# A nanobody against a methyltransferase-like protein 27-like target

The target's chain ended in a valine that lay in the middle of the binding site, with a proline-glycine turn, an arginine and an aspartate around it. The protein was methyltransferase-like protein 27-like from Astacidea, possibly a single domain of it, and the binder was a 113-residue nanobody.

Target sequence: MFTDTYDVVVVSGAMCEGHVPVRGIDDMVRVTKPGGLVVISMRLEFLETVEEYRNRLEPHMNQLEQKGVWHKVARTVVPGYYCGKEGVVFSYRVV

Starting nanobody: QVQLQESGGGLVQAGGSLRLSCAASGNHSSDDVVGWYRQAPGKEREFVAAIYGDDITYYADSVKGRFTISRDNAKNTVYLQMNSLKPEDTAVYYCASDKRKYWGQGTQVTVSS

Here is the predicted structure of the unmutated complex.
């Protein structure tokens, strides 16, 4: 079980139905060094259409920020992410 | 192992200022991130401010513009300058490092009206 191991953790393509749950963010933080970055990319629509993420993923991200676990660096909507669909890229810095 | 010790707390009138210090000693972590947190009676501990290295800082919305976090590397000390203090700032203030693995024992700040 890795802790404080990586300067950057990138999760791309794994935030979808039946894959990484919201609680997986806690593991991403755990394996990232203090001051390190967590970068998550996913299809934008899944924030609303995937039950695991709808009204849960971004609120959990915000809760961790309020607790001082990490800080949002960016939330960027990107065109053409997957098969012509929009994506979103989250970048957070671990405290 | 890192040891953290806060100092500089006390009683101050609303509108006043205090400067808190967080002195680090022991086996220094390779991590360069120090955070300040506070806990008022009956409330959850909340984030106040953090400093990454010498100059990258983040603040909770409730203290932005009033508090300034800084670091003196020669003294292994992180400071929290607290200006325009309000009764709502009354709490025990803690510093933490290494992703909150190490905590100081806290320093009481009491702001009277």
């Amino acid at each position: 079980m890795f802790t404080d191991t990586y300067d950057v953790v990138v999760v791309s393509g794994a935030m979808c139905e039946g894959h990484v749950p919201v609680r997986g963010i806690d593991d991403m933080v755990r394996v990232t060094k203090p001051g390190g970055l967590v970068v998550i990319s996913m299809r934008l629509e899944f924030l609303e259409t995937v039950e695991e993420y709808r009204n849960r993923l971004e609120p959990h991200m915000n809760q961790l920020e309020q607790k001082g676990v990490w800080h949002k660096v960016a939330r960027t909507v990107v065109p053409g992410y997957y098969c012509g669909k929009e994506g979103v890229v989250f970048s957070y810095r671990v405290v | 192992q890192v040891q953290l010790q806060e100092s500089g707390g006390g009683l101050v009138q609303a509108g006043g200022s205090l400067r808190l210090s967080c002195a680090a000693s022991g086996n220094h972590s390779s991590d360069d991130v120090v955070g300040w947190y506070r806990q008022a009676p009956g409330k959850e501990r909340e984030f106040v401010a953090a400093i990454y290295g010498d100059d990258i800082t983040y603040y909770a919305d409730s203290v932005k513009g009033r508090f300034t976090i800084s670091r003196d590397n020669a003294k292994n000390t992180v400071y929290l300058q607290m200006n325009s203090l309000k009764p709502e700032d009354t709490a025990v203030y803690y510093c933490a490092s290494d992703k909150r693995k190490y905590w100081g024992q806290g320093t009481q700040v009491t702001v009277s009206s």

Every structure and outcome here came from computation, and none from an assay. Residues are numbered sequentially along each chain, not by an antibody scheme. All mutations were in the binder, and each mutant was compared with the parent sequence, meaning the best design up to that point.

## 1. Y52N

Y52, in CDR2, lay against target G35, R93 and the terminal V95. The modeled complex suggested that Y52N loosened binding greatly. The mutant could not be placed reliably on the target, perhaps because a small amide could not cover the surface that the ring had spanned.

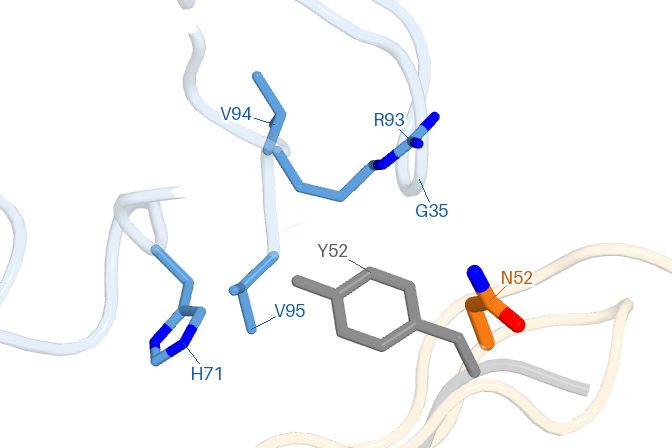
Y52N near target G35, R93 and V95, with the old side chain gray, the new one orange and the target's residues blue. The close-ups each come from a single predicted structure, whose polar contacts are dashed; some don't hold up in repeat predictions, and the text doesn't count them.

## 2. D31V+K99W

D31, in CDR1, touched target P34. K99, in CDR3, formed a salt bridge with target D4, hydrogen-bonded to the backbone of V29, R30 and T32, and leaned on P34 and V94. Adding D31V+K99W was predicted to make binding much weaker. No dependable complex emerged. Tryptophan could not have reproduced the lysine's polar network, though this pair did not separate the two mutations.

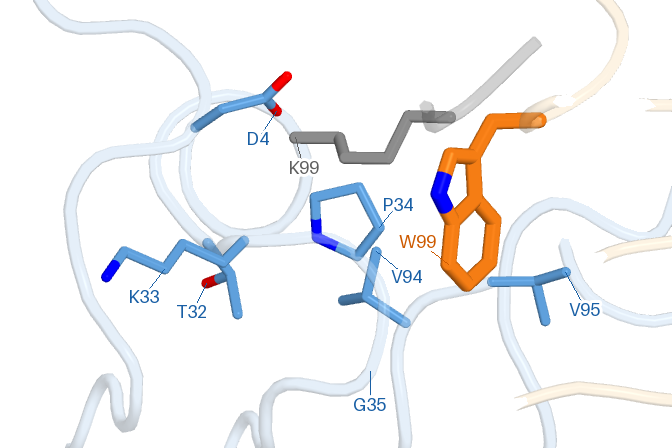
K99W beside target D4, T32, P34 and V94.

## 3. K99F

This mutant changed only the lysine that reached target D4 and the nearby backbone. With K99F, the complex was expected to be far less stable. Its geometry was uncertain, and the likely reason was that a phenyl ring offered nothing to a carboxylate and a cluster of carbonyls.

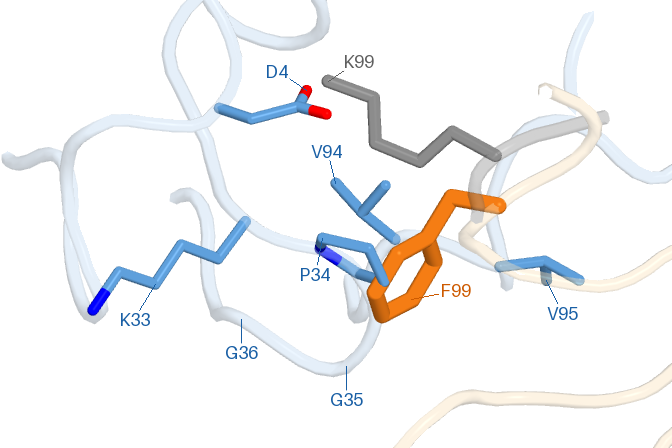
K99F laid onto the earlier design's pose, near target D4, P34 and V94.

## 4. D31G+R100Y

D31 rested on target P34, while R100, in CDR3, lay along target V69 and hydrogen-bonded to the backbone of G68 and V95. Against the parent sequence, D31G+R100Y likely lost on binding by a wide margin. No convincing arrangement was found. Tyrosine probably could not bridge both backbone sites, but the glycine may also have contributed.

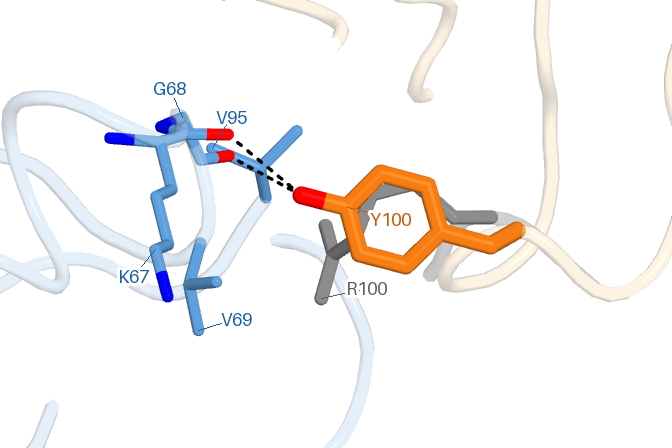
R100Y beside target G68, V69 and V95.

## 5. Y52N+Y58N

Y52 covered target G35, R93 and V95, and Y58, also in CDR2, sat against target H71. The sequence containing Y52N+Y58N bound much more loosely in the prediction and had no trustworthy placement. Y52N had done as much alone, so little could be learned about position 58.

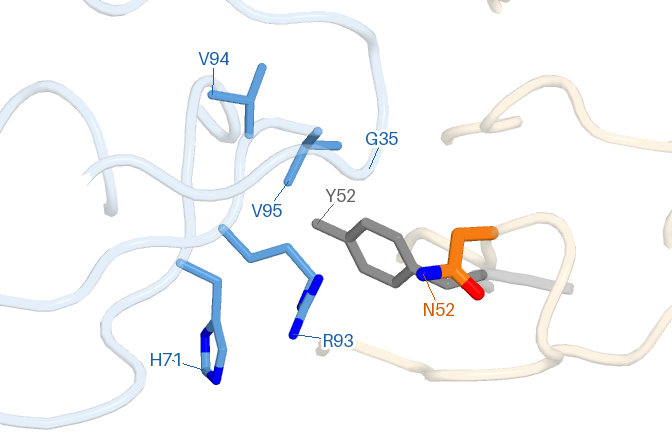
Y52N near target G35, H71, R93 and V95.

## 6. S30V+D31S

In CDR1, S30 made no lasting contact, and D31 touched target P34. Relative to the parent sequence, S30V+D31S made the nanobody a far better predicted binder, and the pair was carried forward.

Neither new residue held on to the target. The gains appeared in CDR2, where Y52 hydrogen-bonded to the backbone of target R93 and D54 formed a salt bridge with that arginine. The altered CDR1 may have let the binder settle differently, but neither mutation could be credited alone.

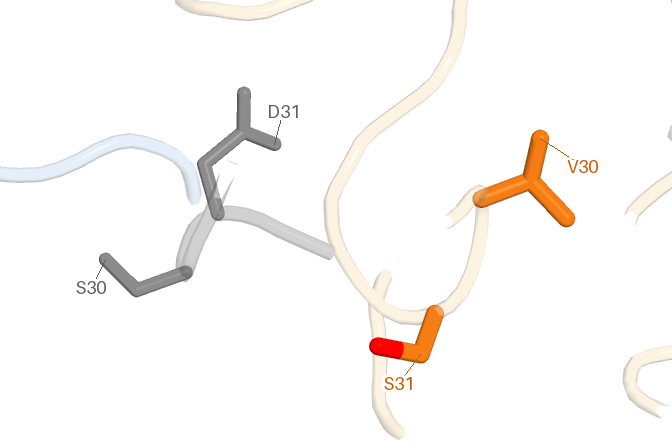
S30V+D31S, with the old binder laid onto the new pose and no target residue close enough to be drawn.

## 7. Y58G

In the new parent sequence, Y58 lay on target H71 and hydrogen-bonded to target E65. The model suggested that Y58G tightened binding, and the mutation was kept.

The glycine only grazed H71, but binder F47 and A50 now closed on target V95, while Y52 lost touch with V95 and K99 with target V29. Removing the ring apparently allowed a repacking that was worth more than the contacts it cost.

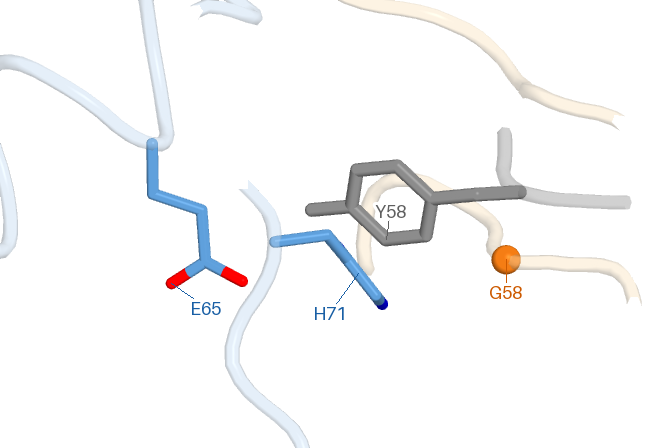
Y58G beside target E65 and H71.

## 8. V33S

V33, in CDR1, nestled against target P34 and V95. Adding V33S was expected to weaken binding sharply. Serine kept P34 and hydrogen-bonded to the backbone of target G35, but let go of V95. Binder Y52 regained V95 and lost its hydrogen bond to target R93. A hydroxyl seemed a poor exchange for nonpolar contact here.

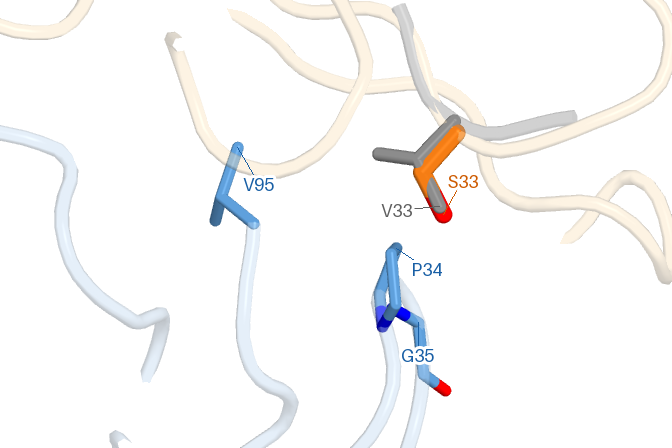
V33S beside target P34, G35 and V95.

## 9. S31N+I56D

S31 had no persistent partner, and I56, in CDR2, just brushed target R93. With S31N+I56D, the computed complex was about as stable as before, and the parent sequence stayed. N31 found no partner either. D56 formed a salt bridge with R93, but binder Y52 lost its hydrogen bond to that residue's backbone, so the two effects may have cancelled.

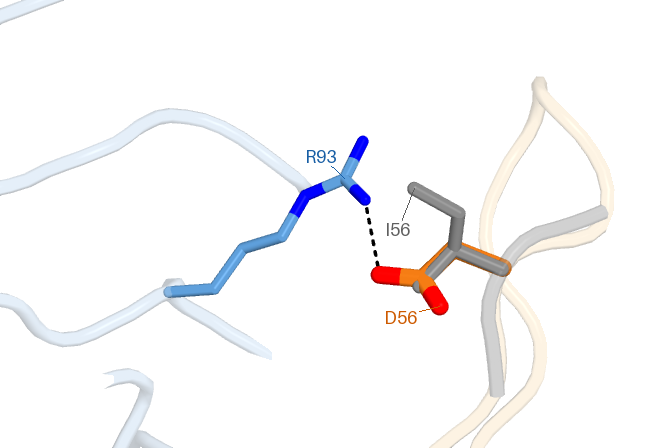
I56D beside target R93.

## 10. D98L+R100I

D98, in CDR3, sat near the like-charged target D4, and R100 tied the target backbone at G68 and V95. Against the parent sequence, D98L+R100I was predicted to lose heavily, and the binder's position became uncertain. Any relief of repulsion was presumably outweighed, since isoleucine could not make the arginine's hydrogen bonds, although D98L was never tested alone.

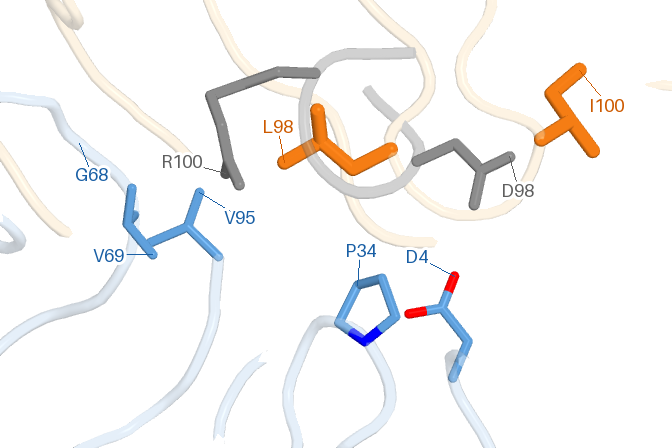
D98L+R100I near target D4, G68, V69 and V95.

## 11. V33P

This mutant returned to the valine that met target P34 and V95. The sequence containing V33P bound with essentially unchanged predicted tightness and was not adopted. Proline kept both contacts and added target G35, while Y52 replaced F47 against V95. Being compact and nonpolar, it evidently did the valine's job.

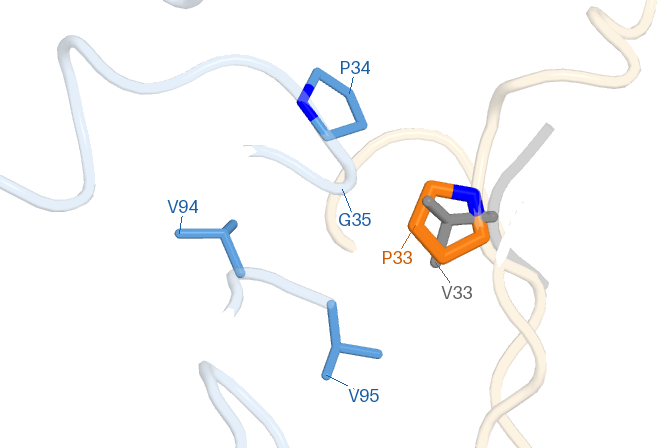
V33P beside target P34, G35 and V95.

## 12. D32G+D54E

D32, in CDR1, skimmed target P34, and D54 was paired with target R93. D32G+D54E made the nanobody a much poorer binder in the model. Neither new residue kept a stable contact, and binder Y52 lost its hydrogen bond to R93 while regaining target V95. The longer acid may have been misplaced for the salt bridge, or the glycine may have loosened CDR1.

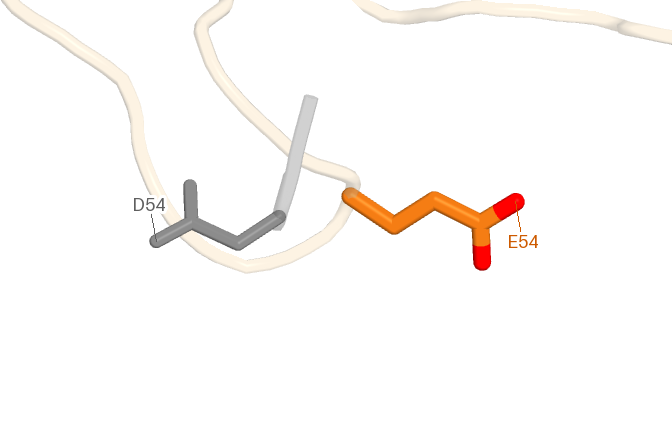
D54E, with the old binder laid onto the new pose and no target residue close enough to be drawn.

## 13. D55G+I56D

D55, in CDR2, had no regular contact, and I56 lay at the edge of target R93. The modeled complex suggested that D55G+I56D tightened binding, and this became the parent sequence.

G55 stayed clear of the target, and D56 joined D54 in pairing with R93. I56D had given only a tie alongside S31N, but this time no other contact was lost. Glycine may have eased the turn or thinned a crowded run of acids, though its share was not isolated.

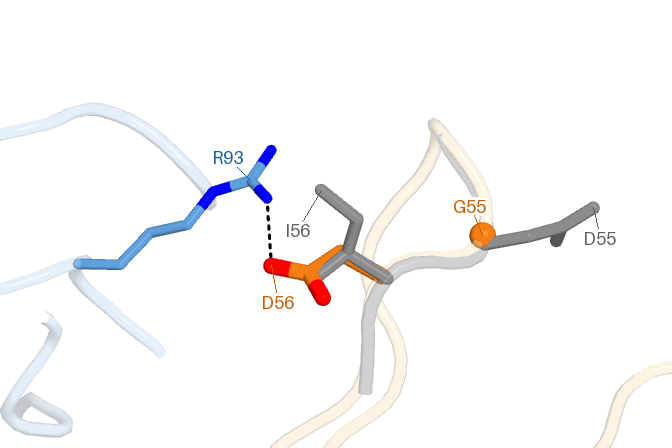
D55G+I56D beside target R93.

## 14. V33W+D54N

V33 fitted against target P34 and V95, and D54 supplied one of the salt bridges to target R93. Adding V33W+D54N was predicted to make binding far weaker, and no credible complex formed. The indole was probably too large and the amide lacked the charge, so either could have been responsible.

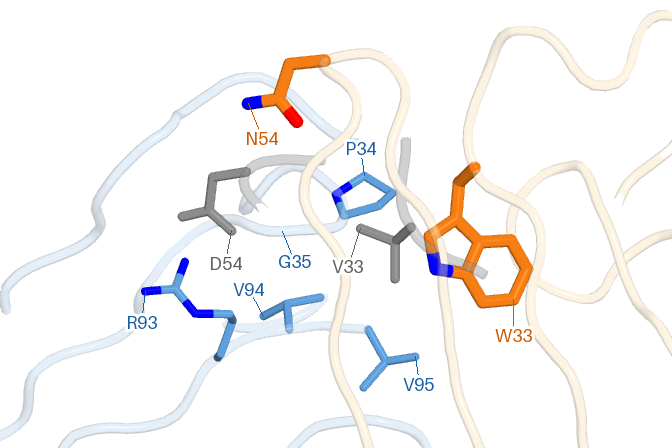
V33W+D54N near target P34, R93 and V95.

## 15. S31N+K101R

Neither S31 nor K101, in CDR3, engaged the target consistently. With S31N+K101R, the complex was expected to be about as stable as before, and the parent sequence stood. N31 remained free, while R101 reached target D4 in a salt bridge that brought no evident gain.

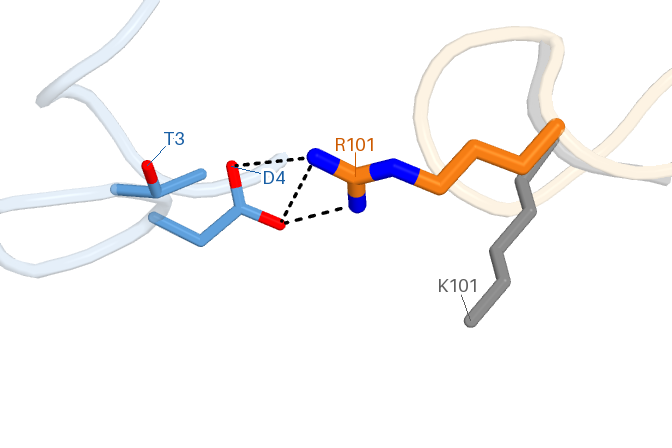
K101R beside target T3 and D4.

## 16. Y52T

Y52 now rested on target G35 and R93. Against the parent sequence, Y52T likely lost on binding, and badly. Threonine scarcely reached either residue, and binder F47 came away from target V95. As with asparagine, a short side chain seemed unable to stand in for the ring.

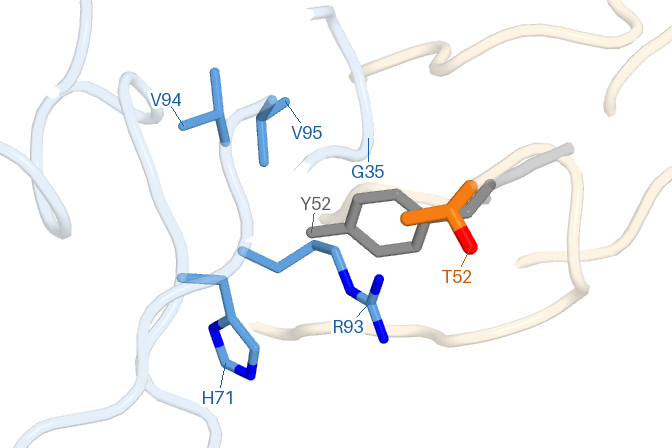
Y52T near target G35, R93 and V95.

## 17. K101R

Here K101, which had no settled partner, was changed alone. The sequence containing K101R bound with about the same predicted tightness and was not kept. The salt bridge to target D4 appeared again, perhaps adding little because binder K99 already paired with that aspartate. The matching result also implied that S31N had been roughly neutral in mutant 15.

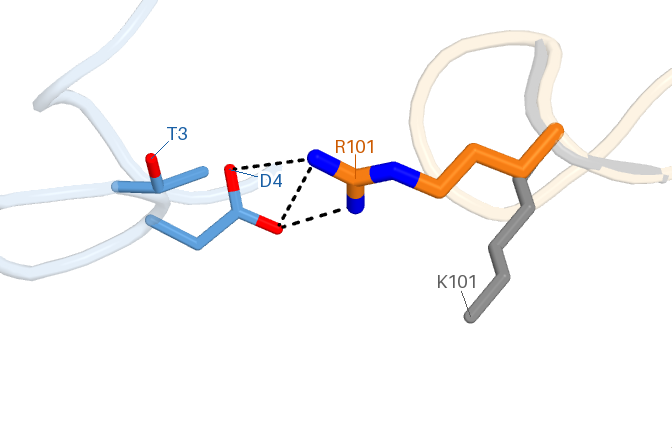
K101R near target T3 and D4.

## 18. G35L+R100N

The binder's own G35, in CDR1, had no sustained contact, whereas R100 held target G68, V69 and V95. Relative to the parent sequence, G35L+R100N gave a far poorer predicted binder, with no well-defined placement. Asparagine was probably too short for the arginine's hydrogen bonds, and leucine may have crowded its neighbors in the binder.

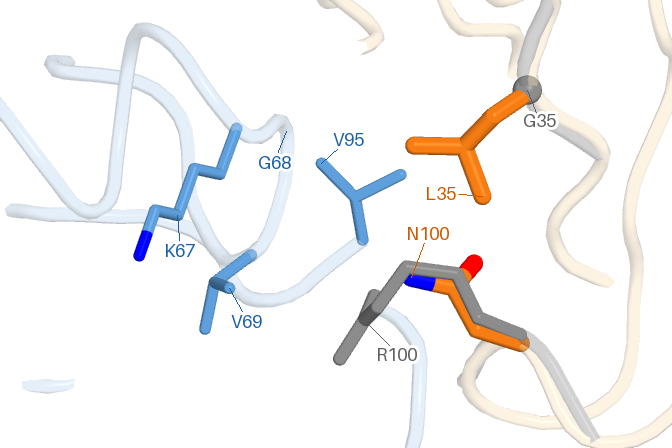
G35L+R100N laid onto the earlier design's pose, near target G68, V69 and V95.

## 19. V33Y

V33 still sat against target P34 and V95. The model suggested that V33Y loosened binding severely, and the mutant could not be docked with any certainty. A space that accepted valine and proline probably had no room for an aromatic ring.

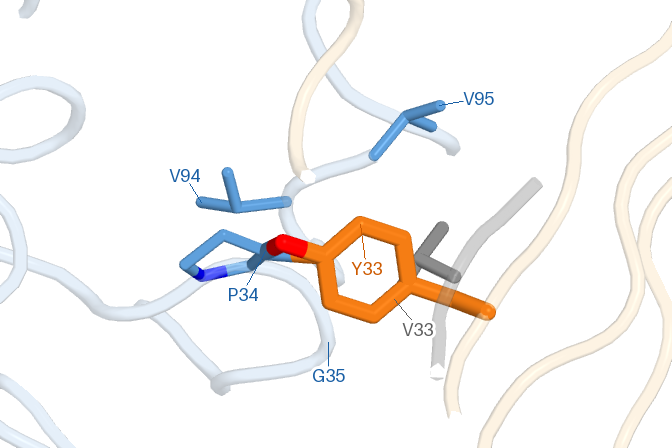
V33Y beside target P34, G35 and V95.

## What this target wanted

The best design was mutant 13, carrying S30V+D31S+D55G+I56D+Y58G. It was predicted to bind far better than the starting nanobody, with a confidently modeled interface.

Final nanobody: QVQLQESGGGLVQAGGSLRLSCAASGNHSVSDVVGWYRQAPGKEREFVAAIYGDGDTGYADSVKGRFTISRDNAKNTVYLQMNSLKPEDTAVYYCASDKRKYWGQGTQVTVSS

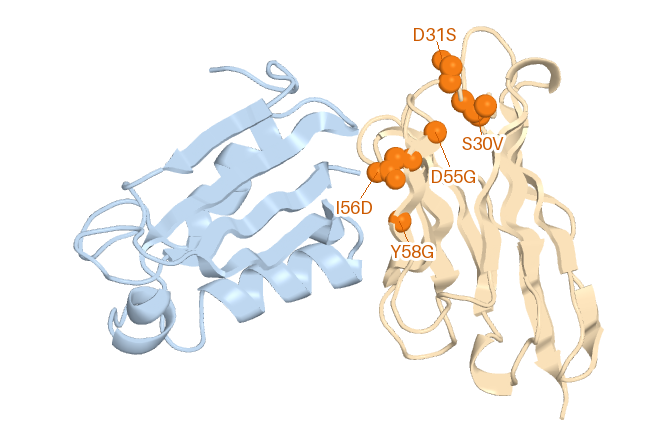
The final complex, with the target pale blue, the binder pale orange and the side chains that differ from the start as orange spheres.

The predictions favored a snug nonpolar surround for target V95, supplied by binder V33, F47 and A50. Position 33 needed a compact nonpolar side chain, either valine or proline, and position 52 did best with its tyrosine over target G35 and R93. At position 58, glycine beat tyrosine, apparently by allowing closer packing. Framework Y37 and F47 also hydrogen-bonded to the target backbone, at G68 and Q66 respectively, but were never varied.

Around that center, the models favored complementary charges: aspartates at binder 54 and 56 for target R93, with glycine between them, and lysine at 99 for target D4 and the adjacent backbone. Arginine at 100 held the backbone of target G68 and V95, and every mutant lacking it fared far worse, though each carried a second change. V30 and S31 helped as a pair without a direct grip on the target.

The predictions argued against serine or aromatic bulk at 33, short polar residues at 52, aromatics at 99 and, less conclusively, changes at 54 or 100. An extra salt bridge from 101 to the already paired target D4 brought no predicted benefit.